The binder covered an acidic surface on a TRAM domain-containing protein from Natrialbaceae, made up of a strand rich in carboxylates, a mostly hydrophobic loop and the end of the chain. The binder was an antibody Fv, and its residues are marked VH or VL and numbered sequentially along each chain. All structures and outcomes here are model predictions, and none was tested experimentally.

Target sequence: MGGKPEPGDEVTVDIVDEKADGTLVCKTESGFVLFLEADIAAIEATVRVTTVDETHGEADLVETGS

Starting design: VH: QVQLQESGPGLVKPSETLSLTCTVSGGSTSSKGKIYGWIRQPPGKGLEWIGSIYGGVNTNYNPSLKSRVTISVDTSKNQFSLKMNSMTAADTAVYYCARLSYPLVYGPVPRKDYLFAYWGQGTLVTVSS VL: QSALTQPPSVSGAPGQRVAISCTGSSANIGGGYVVHWYQQLPRTAPKLLIYGNSKRRSGVPDRFSGSQSGTSASLVITGLQPEDEADYFCQSYDSSLDALVFGTGTKVTVL

Co-folded model of the target and the binder:
Amino acid sequence: MGGKPEPGDEVTVDIVDEKADGTLVCKTESGFVLFLEADIAAIEATVRVTTVDETHGEADLVETGS
Amino acid sequence: QVQLQESGPGLVKPSETLSLTCTVSGGSTSSKGKIYGWIRQPPGKGLEWIGSIYGGVNTNYNPSLKSRVTISVDTSKNQFSLKMNSMTAADTAVYYCARLSYPLVYGPVPRKDYLFAYWGQGTLVTVSS
Amino acid sequence: QSALTQPPSVSGAPGQRVAISCTGSSANIGGGYVVHWYQQLPRTAPKLLIYGNSKRRSGVPDRFSGSQSGTSASLVITGLQPEDEADYFCQSYDSSLDALVFGTGTKVTVL
């Protein structure tokens, strides 16, 4: 499945879980896993991909105003 | 991964107070951005929201139950709890704890149409003399 | 009398399409509050299927879809499978009750 994002991409993700340290586990539409450090109660978010590895990546929360 | 587990007595006498605890793992009850809550389901019937707690301190209760309900957090044990006074037979139900989320991230004001993203397995509470 | 009303049951054969309505009012769905849908398998807790009217929770098959129009919402299951036999609940917020409210529930039977 060619759904692996690239660093710099802005994507909408589903927030599906949380690690013990509070890191949010997110999935893209294709099911690729991104980790997000944010303290929010949302079920989805727009994020900017920062790093990508074989099985997962990392992202930052995109501010869309404030 | 976020997991929730209810604990407490399965039998309560009429007029007594129900006390249930939900243990949270894979998440924190002290976080300012998290919402936890309680739902109940009478056997063979529908679901009723009881109340929620945001950021460990901000409570919001179903007005139909508000006079009898208290939700609180024990951050040292990563638990939150439900107390419901003056139990009657009508309060017999499966009680679920849950973590709530809001459906969209728009602007600075959260919406009120919260959803229930993670559920405990439920615990049956029977009110019987 | 319930803020969100659903048919008590719907049924279909494997592979067919079923639709579950969620009828609300101007105090809830018609007031712009979104609808979420839950699947409850026998003797288990509900599980989030659809949120924000039409968004599928990660891991939910694309044969499940949701929509909203006016004061009502709909959950559609296409390609019905035996494992889809469950109770389904809609849920939103009601401003007149000042409460999160669940629909009356629909049992889906696979024939």

At the start, CDR-H1 met target Asp39, while VH Lys34 and Arg99 formed salt bridges with target Glu18. CDR-H3 lay along the target loop at Ala41 to Ile43, with VH Tyr102 pairing backbone to backbone. The light chain reached target Asp14, Ile15, Ile43 and Glu44.

## Round 1: VH 33 and VH 101

Carrying VH Gly33 to Asn and VH Ser101 to Met, the binder was predicted to bind better than the starting design. In CDR-H1, Gly33 had made backbone hydrogen bonds to target Asp39 and Ala41. Asn lost the Ala41 bond but added one to the Asp39 backbone and rested against Asp39 and Ile40, while VH Lys34 lost its bond to the Ile40 backbone.

In CDR-H3, Ser101 had touched target Ile43 and hydrogen bonded to the Ala41 backbone. Met traded that bond for packing across Ala41, Ala42 and Ile43, a plausible fit for a flexible, nonpolar side chain. This round could not divide the credit, and both mutations were carried forward.

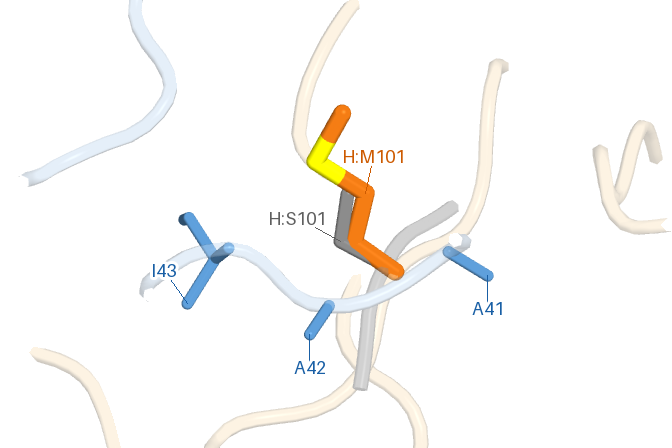
VH Ser101 to Met beside target Ala41, Ala42 and Ile43, with the old side chain gray, the new one orange and target residues blue. Throughout, dashed lines are the polar contacts of just the one model drawn; the description keeps to bonds found in a majority of the models.

## Round 2: VH 115

The VH Leu115 to Trp variant had much lower predicted affinity than the best design so far. Leu115, in CDR-H3, had packed against target Ile43. With Trp, the binder could not be placed reliably. Several binder side chains already surrounded Ile43, so the large indole ring may simply have lacked room. Leu stayed.

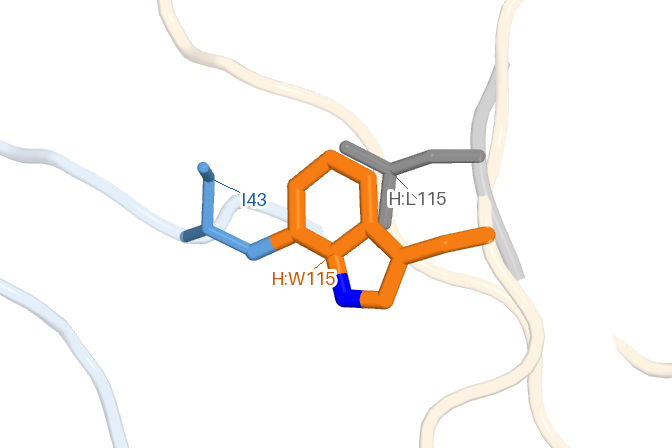
VH Leu115 to Trp, shown with target Ile43.

## Round 3: VL 51

VL Tyr51 to Leu, placed in the best design so far, shifted predicted binding sharply for the worse. This framework tyrosine had hydrogen bonded to target Asp14 and Glu44 while packing against Ile43. The variant gave no dependable model of the complex. Leu is nonpolar but has neither the ring nor the hydroxyl, so it probably could not serve a spot where a hydrophobic side chain sits among acids. Tyr was retained.

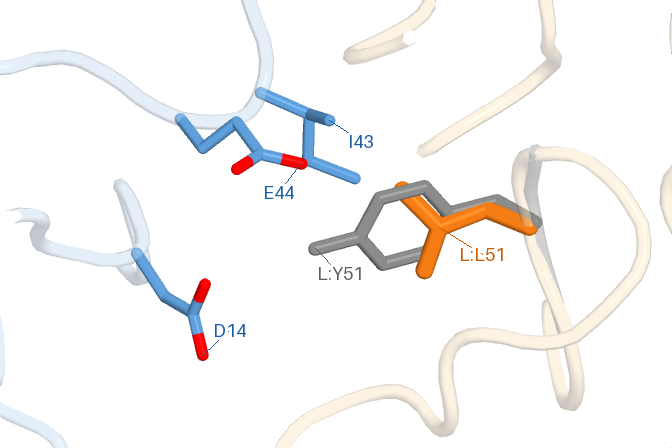
VL Tyr51 to Leu, laid onto the earlier design's pose, with target Asp14, Ile43 and Glu44.

## Round 4: VH 32 and VH 106

With VH Lys32 to Ser and VH Tyr106 to Arg, the binder was predicted to bind less well than the best design so far. Lys32, in CDR-H1, had bonded to target Asp39 through its backbone, and Ser bonded through its side chain instead. Tyr106, in CDR-H3, had made no lasting contact, whereas Arg touched target Gly65 and hydrogen bonded to its backbone. VH Leu104 also reached Gly65.

The added contacts did not explain the decline, though losing a positive charge near Asp39 might have contributed. Neither mutation was kept.

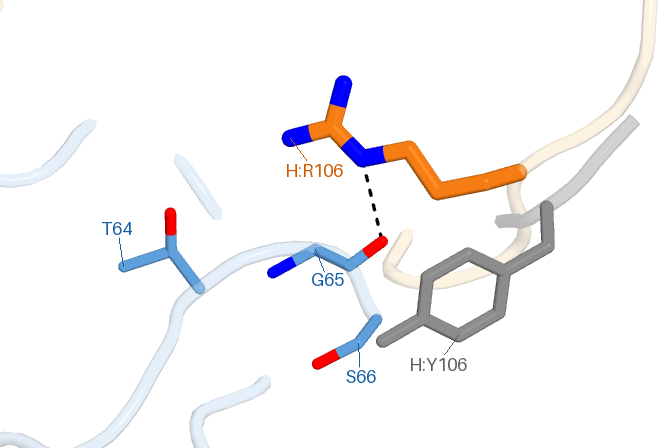
VH Tyr106 to Arg near target Thr64, Gly65 and Ser66.

## Round 5: VH 27 and VL 51

The variant combining VH Gly27 to Pro and VL Tyr51 to Ser had lower predicted affinity than the best design so far. Gly27, in CDR-H1, had only grazed target Glu18 and Lys19, and no trustworthy pose emerged for the variant. Ser has a hydroxyl but is probably too short to stand in for Tyr at target Asp14, Ile43 and Glu44. Pro may also have restricted a backbone that Gly left flexible. The effects could not be separated, and both were dropped.

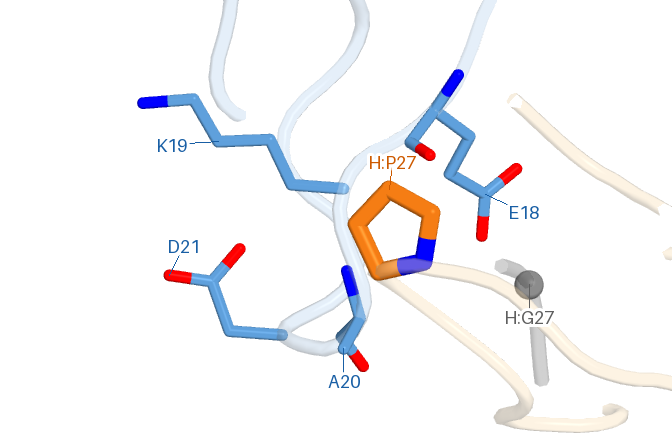
VH Gly27 to Pro, laid onto the earlier design's pose, near target Glu18, Lys19, Ala20 and Asp21.

## Round 6: VH 106

VH Tyr106 to Arg on its own left predicted binding about where it was. Neither side chain held a steady contact with the target, and the Gly65 bond from round 4 did not recur. That pointed toward VH Lys32 to Ser as the likelier cause of the earlier decline. The mutation was not adopted.

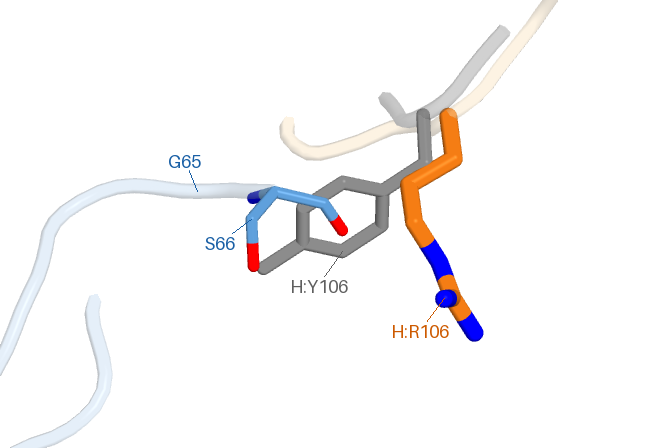
VH Tyr106 to Arg, shown with target Gly65 and Ser66.

## Round 7: VL 31

Carrying VL Gly31 to Ala, the binder was essentially unchanged in predicted binding. This CDR-L1 position stood clear of the target before and after, so the extra methyl group had nothing there to engage. Gly remained.

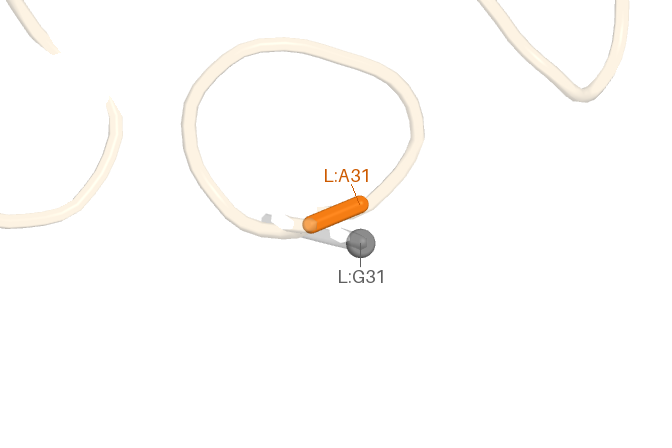
VL Gly31 to Ala, with no target residue close enough to be drawn.

## Round 8: VH 103

The VH Pro103 to Ile variant had much higher predicted affinity than the best design so far. The direct contacts hardly accounted for it: Pro had brushed target Ile43, and Ile only brushed Ile43 and Glu44.

More changed nearby. VH Met101 now reached target Ile15 and left Ala42, VH Leu104 settled against Gly65, and VH Asn33 lost its contact with Ile40. Removing the proline ring may have let CDR-H3 seat itself better, just beside the backbone pairing of VH Tyr102. This variant became the best design so far.

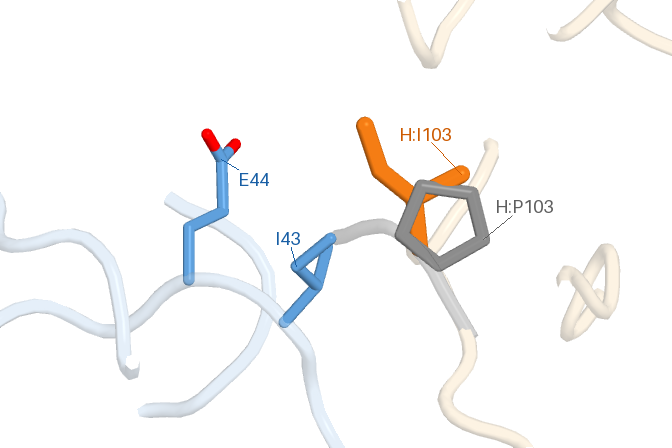
VH Pro103 to Ile beside target Ile43 and Glu44.

## Round 9: VH 101 and VL 51

VH Met101 to Leu and VL Tyr51 to Met together shifted predicted binding strongly downward. Met101 had lain against target Ile15, Ala41 and Ile43, and Tyr51 had bonded to Asp14 and Glu44. The variant could not be positioned with confidence. Met cannot replace the hydrogen bonds of a tyrosine hydroxyl, which may have been enough to cause the loss, so the effect of Leu at VH 101 remained unknown. Both were discarded.

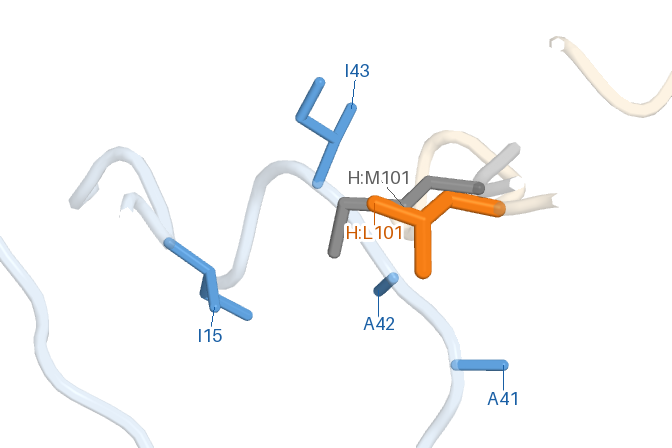
VH Met101 to Leu with target Ile15, Ala41, Ala42 and Ile43.

## Round 10: VH 32

With VH Lys32 to Ser alone, the binder was predicted to bind far less well than the best design so far. Ser kept the backbone bond to target Asp39 and added one from its side chain, but its neighbors rearranged. VH Ser31 lost its hydrogen bond to Asp39, VH Lys34 lost its salt bridge there, and VH Met101 slipped from target Ile15 to Ala42.

New bonds from VH Asn33 to Asp39 and from VH Lys34 to the Ile40 backbone evidently did not compensate. Lys32 made no salt bridge itself, but it may have supported the loop's arrangement or supplied useful charge near an acidic surface. It stayed.

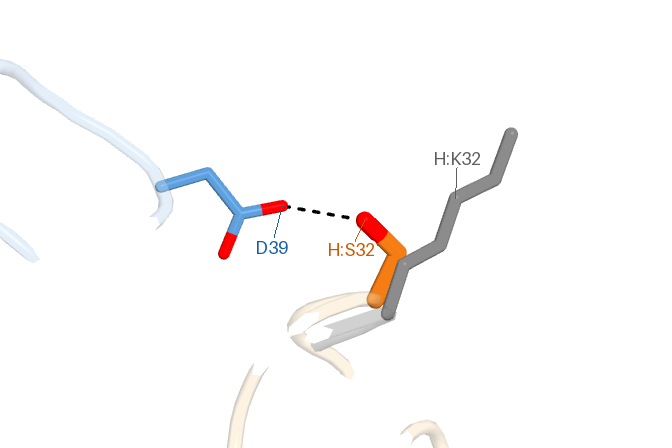
VH Lys32 to Ser beside target Asp39.

## Round 11: VL 55

The VL Lys55 to His variant had predicted affinity similar to the best design so far. Lys55, in CDR-L2, had packed against target Glu44 and formed a salt bridge with it, while the shorter, mostly neutral His made only glancing contact. The bridge apparently contributed little, perhaps because water competes well for such charges. The mutation was not carried forward.

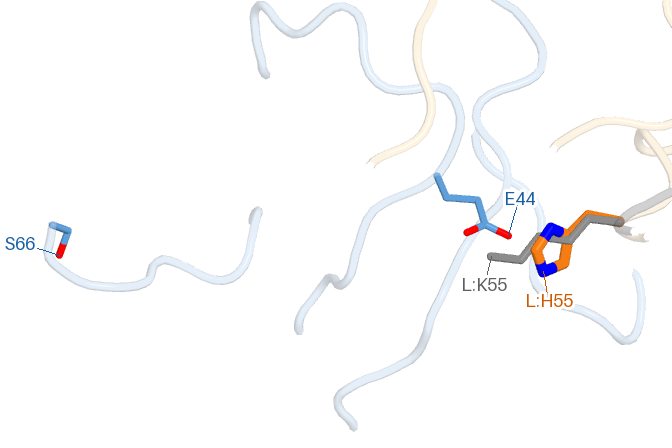
VL Lys55 to His near target Glu44 and Ser66.

## Round 12: VH 101

VH Met101 to Ile, placed in the best design so far, greatly weakened predicted binding. Ile still touched target Ala41 and Ile43 but fell short of Ile15, and VH Leu115 lost its contact with Ile43. Being nonpolar was not enough. Ile branches close to the backbone, so it may have crowded its neighbors while lacking the reach of Met. Met was kept.

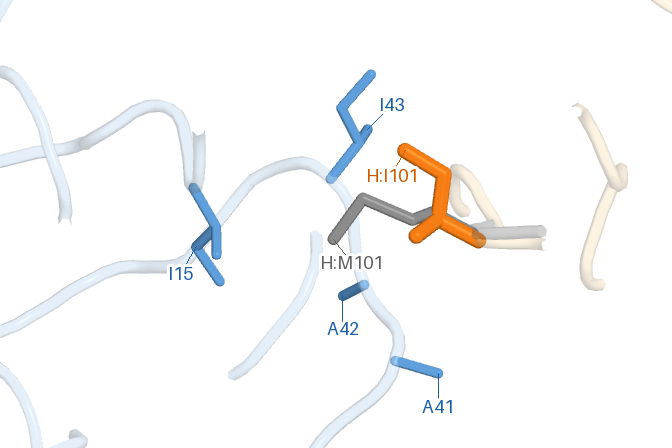
VH Met101 to Ile with target Ile15, Ala41, Ala42 and Ile43.

## Round 13: VH 104

Carrying VH Leu104 to His, the binder was impaired in predicted binding. Leu, in CDR-H3, had rested on target Gly65, whereas His only skimmed Ala42 and Glu44. VH Met101 also lost target Ile15, and VH Lys34 gave up its Glu18 salt bridge while gaining a bond to the Ile40 backbone. The polar ring may have unsettled the loop's fit, and Leu remained.

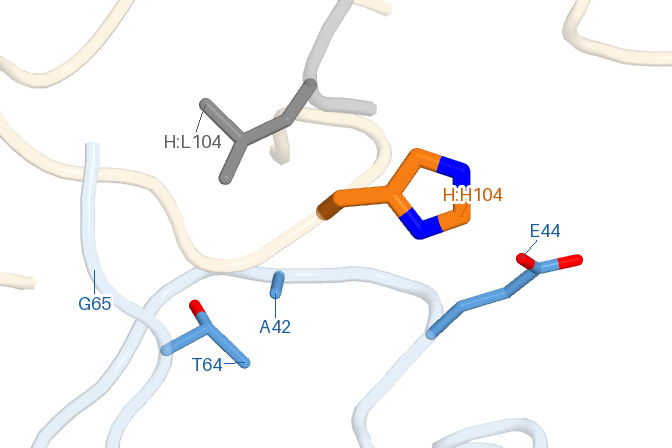
VH Leu104 to His among target Ala42, Glu44, Thr64 and Gly65.

## Round 14: VH 101

The VH Met101 to Ser variant, which restored the starting residue, had lower predicted affinity than the best design so far. Ser touched only target Ile43, giving up Ile15 and Ala41. This showed that Met contributed in its own right, at least in this background. The loss was smaller than with Ile, suggesting that a poorly shaped side chain cost more here than a small one. Met stayed.

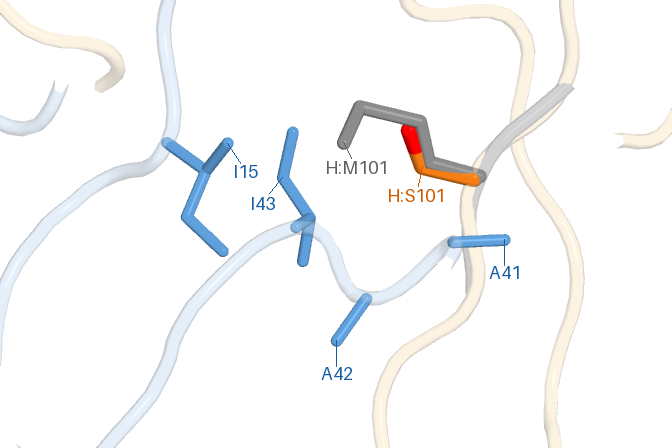
VH Met101 to Ser with target Ile15, Ala41, Ala42 and Ile43.

## Round 15: VH 115 and VH 118

VH Leu115 to Ile and VH Tyr118 to Ser together left predicted binding about the same. Ile preserved the packing against target Ile43, consistent with a position suited to a medium aliphatic side chain. Tyr118, at the end of CDR-H3, had touched target Val16 and bonded to the backbone of Val16 and Asp17, while Ser made no lasting contact. Those interactions seemed dispensable, although a gain from one mutation could have masked a loss from the other. Neither was adopted.

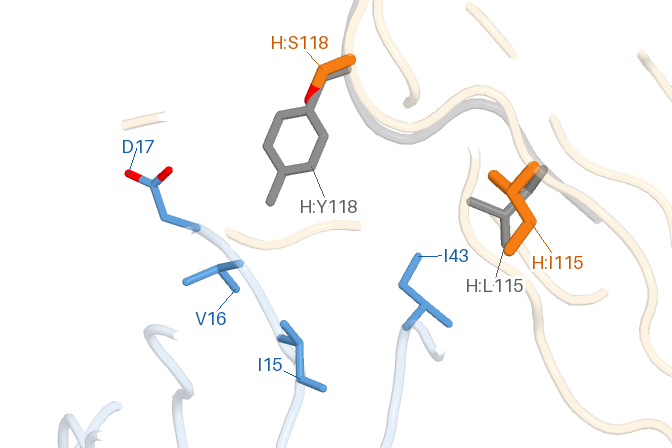
VH Tyr118 to Ser and VH Leu115 to Ile with target Ile15, Val16, Asp17 and Ile43.

## What this target wants

The best design overall came from round 8 and carried VH Gly33 to Asn, Ser101 to Met and Pro103 to Ile. It was predicted to bind far better than the start, with moderate confidence in the modelled interface.

Final design: VH: QVQLQESGPGLVKPSETLSLTCTVSGGSTSSKNKIYGWIRQPPGKGLEWIGSIYGGVNTNYNPSLKSRVTISVDTSKNQFSLKMNSMTAADTAVYYCARLMYILVYGPVPRKDYLFAYWGQGTLVTVSS VL: QSALTQPPSVSGAPGQRVAISCTGSSANIGGGYVVHWYQQLPRTAPKLLIYGNSKRRSGVPDRFSGSQSGTSASLVITGLQPEDEADYFCQSYDSSLDALVFGTGTKVTVL

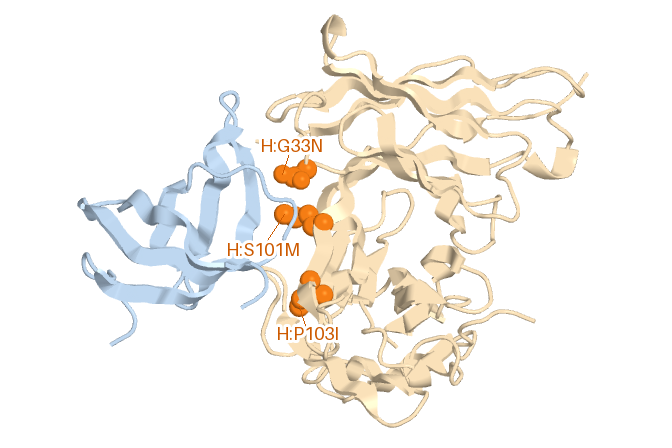
The whole final complex, with the target pale blue, the binder pale orange and side chains that differ from the start as orange spheres.

The predictions favor well-shaped nonpolar packing around target Ile15, Ala41 and Ile43. That means a long, unbranched Met at VH 101 and a medium aliphatic residue at VH 115. Along the same loop, they favor Ile over Pro at VH 103 and Leu over His at VH 104, with VH Tyr102 pairing to the target backbone.

For the surrounding acids, they favor Tyr at VL 51, which serves target Asp14, Ile43 and Glu44 at once, and a basic, polar CDR-H1 facing Asp39, including Lys at VH 32. VH Lys34 and Arg99 supplied salt bridges but were never varied, and VH Asn33 was never tested alone.

VH 106, VL 31, VL 55 and possibly VH 118 tolerated the changes tried. The changes to avoid, by these predictions, are Trp at VH 115, Ile or Ser at VH 101, Ser at VH 32 and loss of the tyrosine at VL 51.